# A minibinder against the helical face of NrdR

A phenylalanine stood at the centre of the site, projecting from a helix of the transcriptional repressor NrdR of Finegoldia magna. Valine, isoleucine and leucine side chains lay around it, with charged residues along the edges. The starting binder was a helical miniprotein of 91 residues.

Target sequence: MKCPFCNASDTKVVDTRASEDDKIVRRRRECISCHKRFTTYERYDFNNLTVVKKDKNREAFDRDKVYRGMKKSCEKRPVPDSVLLEATKEIEVELTHSNKREVDSSEIGELIMKKLKKIDKVAYIRFASVYREFTDVKSFNEEISKLDNE

Starting binder sequence: QITKAELALELFLALLAFLSDDEDLVDDIADDFRRRIRRNPSMTISEVARLFLERVERNRGRLFGFRGGDGDDGAERVRSFLAFLELLAED

In silico complex, binder last:
């Protein structure tokens, strides 16, 4: 694995820990060239899920993309990264339980909105406004009313 | 605690940021309107929409550039956004 600091190809594992029910392997690594240390995580890939986008293009499900989308919506909001990482994991599990081989990107967006609504109202409305394209007054009023009841 | 006007503003800003390539101007508008609402917490959604629409229309060329032209999905989205703000401003 290449060093993320100096891009040298020689890194070594100096420590390995199993974490969280032995489902995640945490490795501490050291670059042989610059001697800086970094951590990597290994987990099962039990998703061969394909995402069908609005333009009908297909791509593999990428949990990091889900995380980054939520993190962007939470910019300057008091939401810890751990909350977003857990929400991402829950979305991945929910998709796996559906037993579908393909999922529309819109379905993933709805799951993200469901999580954000519980986490932070501002993050929710930021994400939802672009994702649902709220340019209809009726839809706008409905979403604002829903947030008021929470 | 966040108000309905604050939520509406965040929605308008997210749509504006999606539609505009001028990040600096979008940021200036965002800072100004967040400050306005903070100074006047009783602002209604209609009042925010009216002021926001006025600011966006005043800066239309810089915010959207050529997107008012024909055959562009971006131009249609801009028109829909502005019409949406007009409807909210009149309530």

All structures and outcomes here came from prediction, and no affinity was measured.

That phenylalanine, target Phe140, met Ala8 and Leu11 from binder helix 1, Ile45 from helix 3, and Phe84 and Leu88 from helix 4. Helix 1 also ran along the target helix spanning Lys121 to Val130. Each variant was compared with the parent, meaning the best design up to that point.

## The flanks of helices 1 and 4

For L7F, the predicted call was worse. Binder Leu7, in helix 1, had nestled among target Lys121, Val122 and Leu147, whereas the variant could not be placed with confidence. A rigid aromatic ring may have fitted that hollow less well than a branched aliphatic chain. The starting design remained the parent.

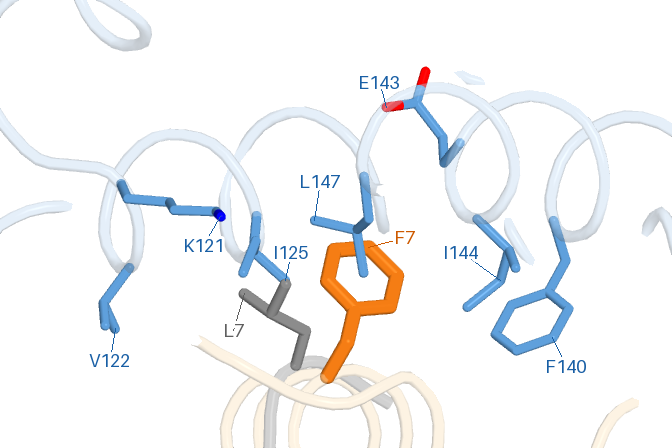
L7F near target Lys121, Val122 and Leu147, with the old side chain gray, the new one orange and target residues blue. Only one of the repeated predictions is pictured each time, with dashes for its possible hydrogen bonds; the discussion ignores those that don't recur across predictions.

After I2M and F84I together, the modelled interface was plausibly less stable. Binder Ile2, in the opening loop, had only grazed target Val122, while binder Phe84 had covered Thr135, Asp136, Val137 and Phe140. No reliable arrangement emerged for the variant. Losing the broad ring seemed the likelier cost, but the substitutions were not separated, and neither was kept.

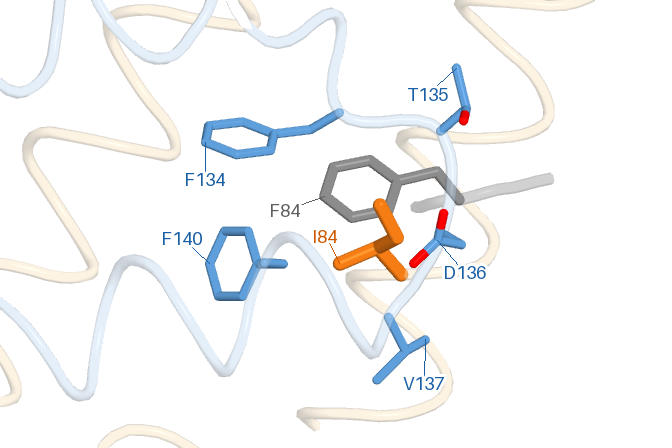
F84I beside target Thr135, Asp136, Val137 and Phe140.

When it came to L88F, predicted binding got worse. Binder Leu88, near the end of helix 4, had rested against target Val137 and Phe140; the contacts of its replacement were uncertain. Both side chains are hydrophobic, which suggested a problem of size or shape. Leucine stayed.

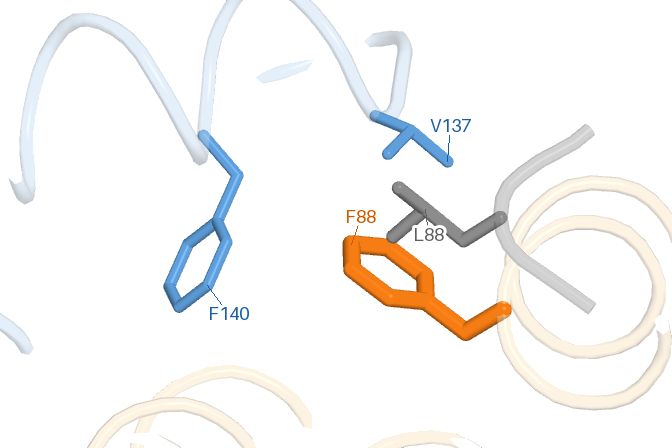
L88F with target Val137 and Phe140.

E10I against the parent gave the predicted advantage to the parent. Binder Glu10, in helix 1, had leaned on target Val122 and formed a salt bridge with Arg126. The variant's placement was unresolved, but isoleucine has no charge to offer an arginine, and any added hydrophobic contact probably could not repay that loss.

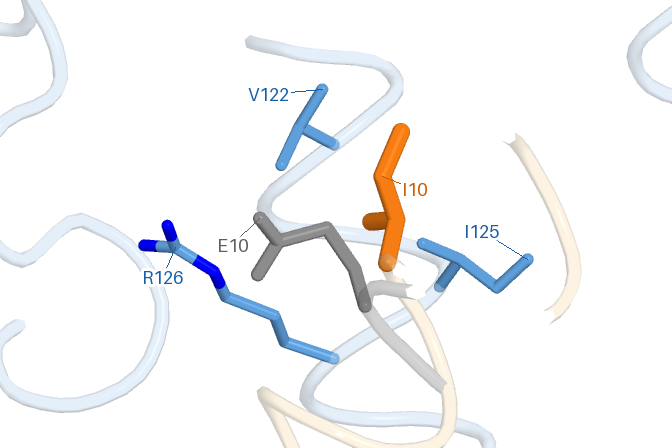
E10I facing target Val122, Ile125 and Arg126.

I2K with L88K: computed binding deteriorated relative to the parent. The pair replaced the binder's light touch on target Val122 and its hydrophobic contact with Val137 and Phe140, and gave no trustworthy pose. Lysine at binder position 88 may have brought charge onto a nonpolar patch, although a contribution from position 2 could not be excluded. Both were dropped.

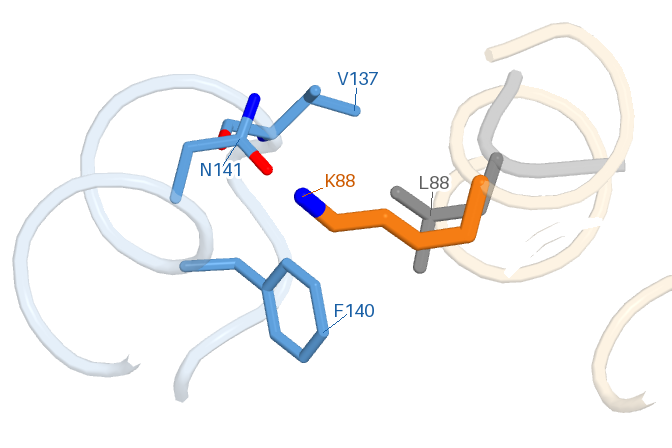
L88K, laid onto the parent's pose, near target Val137, Phe140 and Asn141.

## The rim of the hydrophobic patch

The predicted call on I2Y was worse. Binder Ile2 had merely brushed target Val122, yet with tyrosine there the complex was no longer confidently modelled. So faint a contact did not explain the result, and isoleucine was retained.

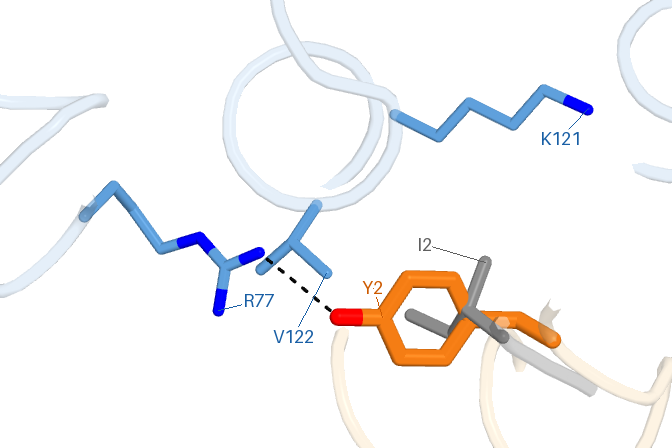
I2Y near the target's Arg77, Lys121 and Val122.

With L87F, the computed interface was plausibly less stable. Binder Leu87, on helix 4, had met only Val137 of the target, and where the new ring would settle remained unclear. It may have been too bulky for this edge, and it was not carried forward.

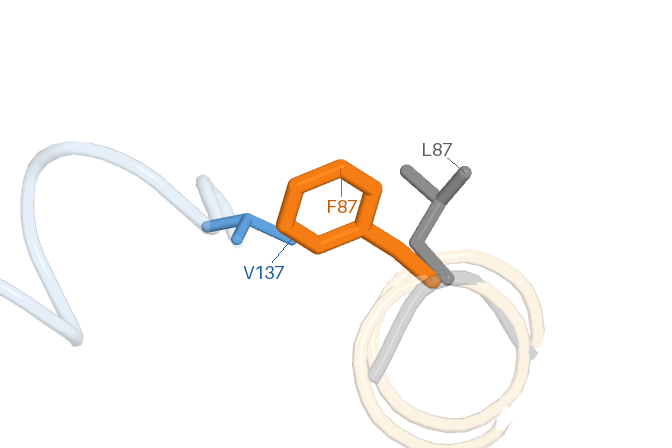
L87F, overlaid on the parent's pose, beside target Val137.

As for F12I, binding was predicted to get worse. Binder Phe12, in helix 1, had scarcely reached target Phe140, and the variant had no dependable placement. The contacts offered little explanation, though a beta-branched residue may have supported the binder's own helix less well. The parent stood.

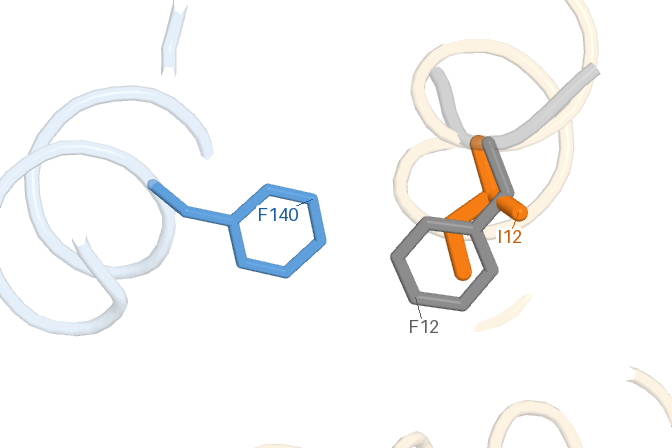
F12I next to target Phe140.

Between the parent and a variant carrying F18I and L88V, predicted binding favored the parent. Binder Phe18 in helix 1 had lain against target Val130, and binder Leu88 against Val137 and Phe140. The new contacts could not be established. Both replacements were smaller and beta-branched, so they may have lost reach or strained their helices, but neither could be blamed alone.

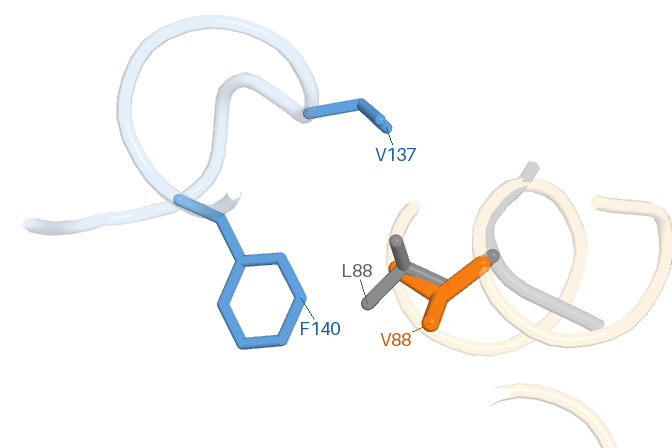
L88V opposite target Val137 and Phe140.

## Helix 1 along the target's Arg126 and Ser129

L15R: predicted binding improved greatly over the parent. Binder Leu15 had contacted only target Ser129. Arginine kept that contact, extended along Glu133 and donated a hydrogen bond to the backbone of Phe134. Its length and polar tip probably suited this target loop, where backbone oxygens were available that leucine could not engage.

Elsewhere, binder Phe12 settled against target Phe140 and binder Arg77 formed a salt bridge with target Glu133, while binder Phe84 lost touch with target Val137. This variant became the parent.

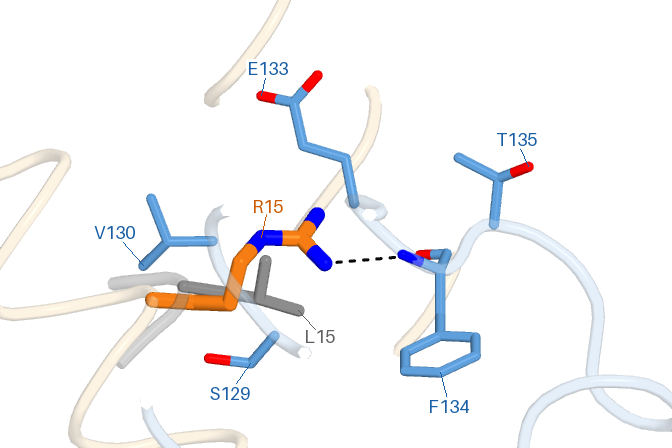
L15R among target Ser129, Glu133 and Phe134.

For L7Y combined with R15H, the predicted call was far worse. Binder Leu7 had fitted against target Lys121, Val122 and Leu147, and binder Arg15 had reached the Phe134 backbone; the variant yielded no credible complex. Tyrosine may have crowded the hollow, as suspected for phenylalanine, and histidine may have fallen short of the loop. Their shares were unknown, and both were discarded.

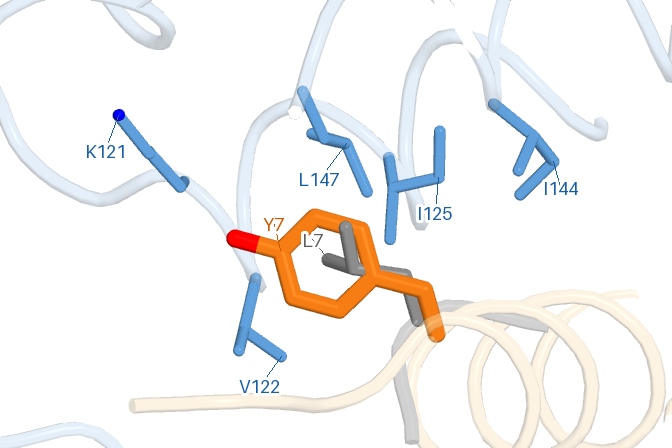
L7Y with target Lys121, Val122, Ile144 and Leu147.

After A14R, the modelled interface was plausibly far less stable. Binder Ala14 had sat directly against target Arg126. Although the new side chain could not be reliably located, it would probably have brought both bulk and a repelling positive charge to that spot. Alanine was kept.

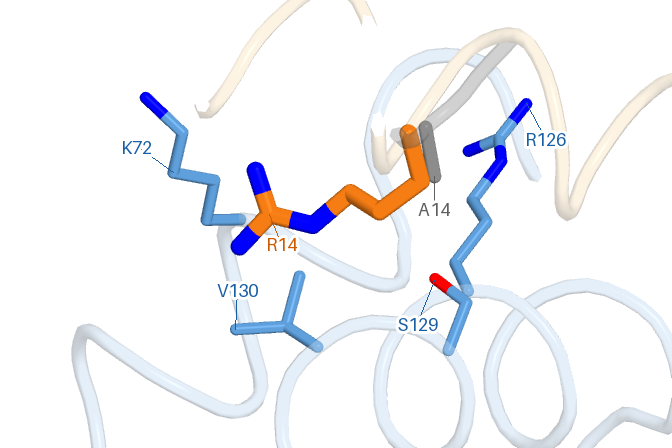
A14R near target Lys72, Arg126, Ser129 and Val130.

When it came to A14L with D91E, predicted binding got much worse. Binder Asp91, the last residue of the chain, had only skimmed target Val137 and Asn141, and the variant's pose was uncertain. Since leucine is uncharged, the result was consistent with a simple lack of room between binder position 14 and target Arg126, though D91E might also have mattered. The L15R design remained the parent.

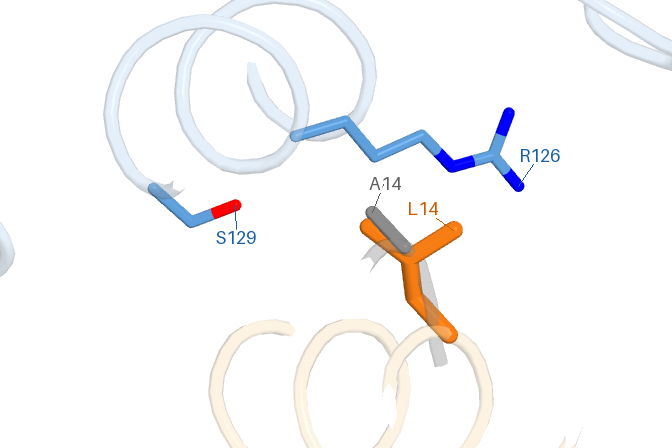
A14L beside target Arg126 and Ser129.

## Helix 4 and the binder's tail

Set against the parent, S80R with D91Q gave the predicted advantage to the variant. Binder Ser80 had hardly reached target Thr135, whereas arginine formed a salt bridge with Glu133. At the tail, glutamine turned the glancing contact of binder Asp91 into a hydrogen bond with target Asn141.

Binder Arg77 lost its own bridge to Glu133, and the hydrogen bond from binder Arg15 moved from the target backbone at Phe134 to that at Ser129. Longer polar side chains plausibly helped span the gaps at the rim, but neither substitution was tested alone. Both were carried forward.

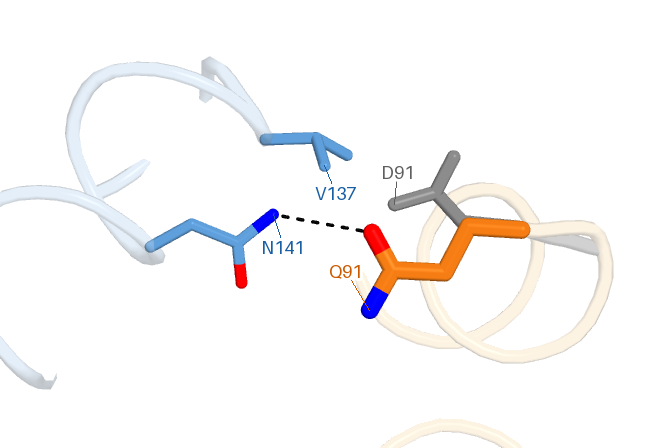
D91Q with target Val137 and Asn141.

## The centre of the interface

L11A: computed binding improved by a large margin over the parent. Binder Leu11 had been wedged among target Ile125, Ser129, Phe134 and Phe140. Alanine still touched Phe140, and its backbone made a hydrogen bond with Ser129.

Binder Arg15 exchanged its bond to Ser129 for bonds to the target backbone at Glu133 and Phe134. Binder Arg77 regained its salt bridge with target Glu133, while binder Ile45 left target Phe140. The smaller side chain may have let helix 1 seat more closely, giving up some hydrophobic contact for better polar geometry. The substitution was kept.

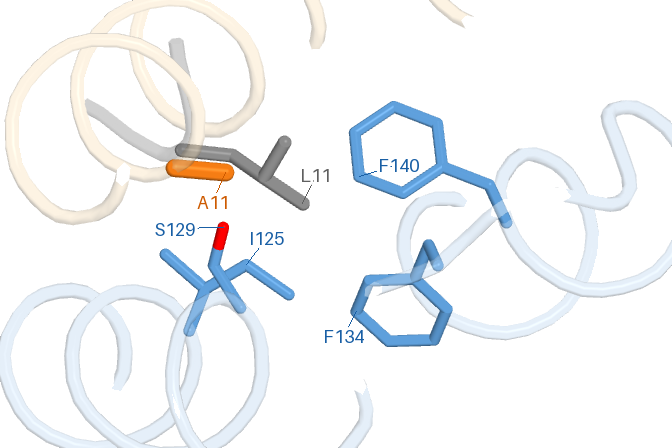
L11A amid target Ile125, Ser129, Phe134 and Phe140.

## The whole interface

The best design overall carried L11A, L15R, S80R and D91Q. Its predicted binding ranked far above that of the start, and its interface was modelled with confidence.

Final binder sequence: QITKAELALEAFLARLAFLSDDEDLVDDIADDFRRRIRRNPSMTISEVARLFLERVERNRGRLFGFRGGDGDDGAERVRRFLAFLELLAEQ

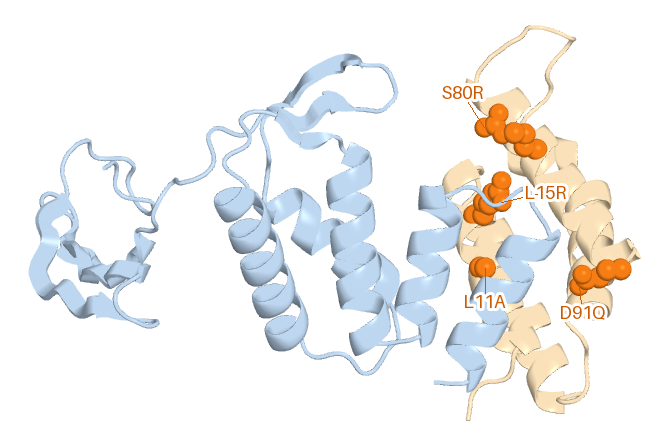
The final complex, with the target pale blue, the binder pale orange and the side chains that differ from the start as orange spheres.

The predictions favored a binder that surrounded target Phe140 with nonpolar side chains of mixed size: alanines at positions 8 and 11, phenylalanines at 12 and 84, and leucine at 88. Along helix 1, they favored leucine at 7 against target Val122 and Leu147, and an acidic residue at 10 and alanine at 14 beside target Arg126, with binder Phe18 covering target Val130.

At the target loop around Glu133 and Phe134, the preference was for long, positively charged hydrogen-bond donors, most clearly binder Arg15, accompanied by Arg77 and Arg80. An amide at binder position 91 reached target Asn141, although its benefit was seen only together with Arg80.

The predictions argued against aromatic rings at binder positions 2, 7, 87 and 88, isoleucine at 10 or 12, and bulk at 14. They also preferred alanine to leucine at position 11, suggesting that this target suits small side chains where helix 1 passes closest and long polar ones where the binder must reach its loop.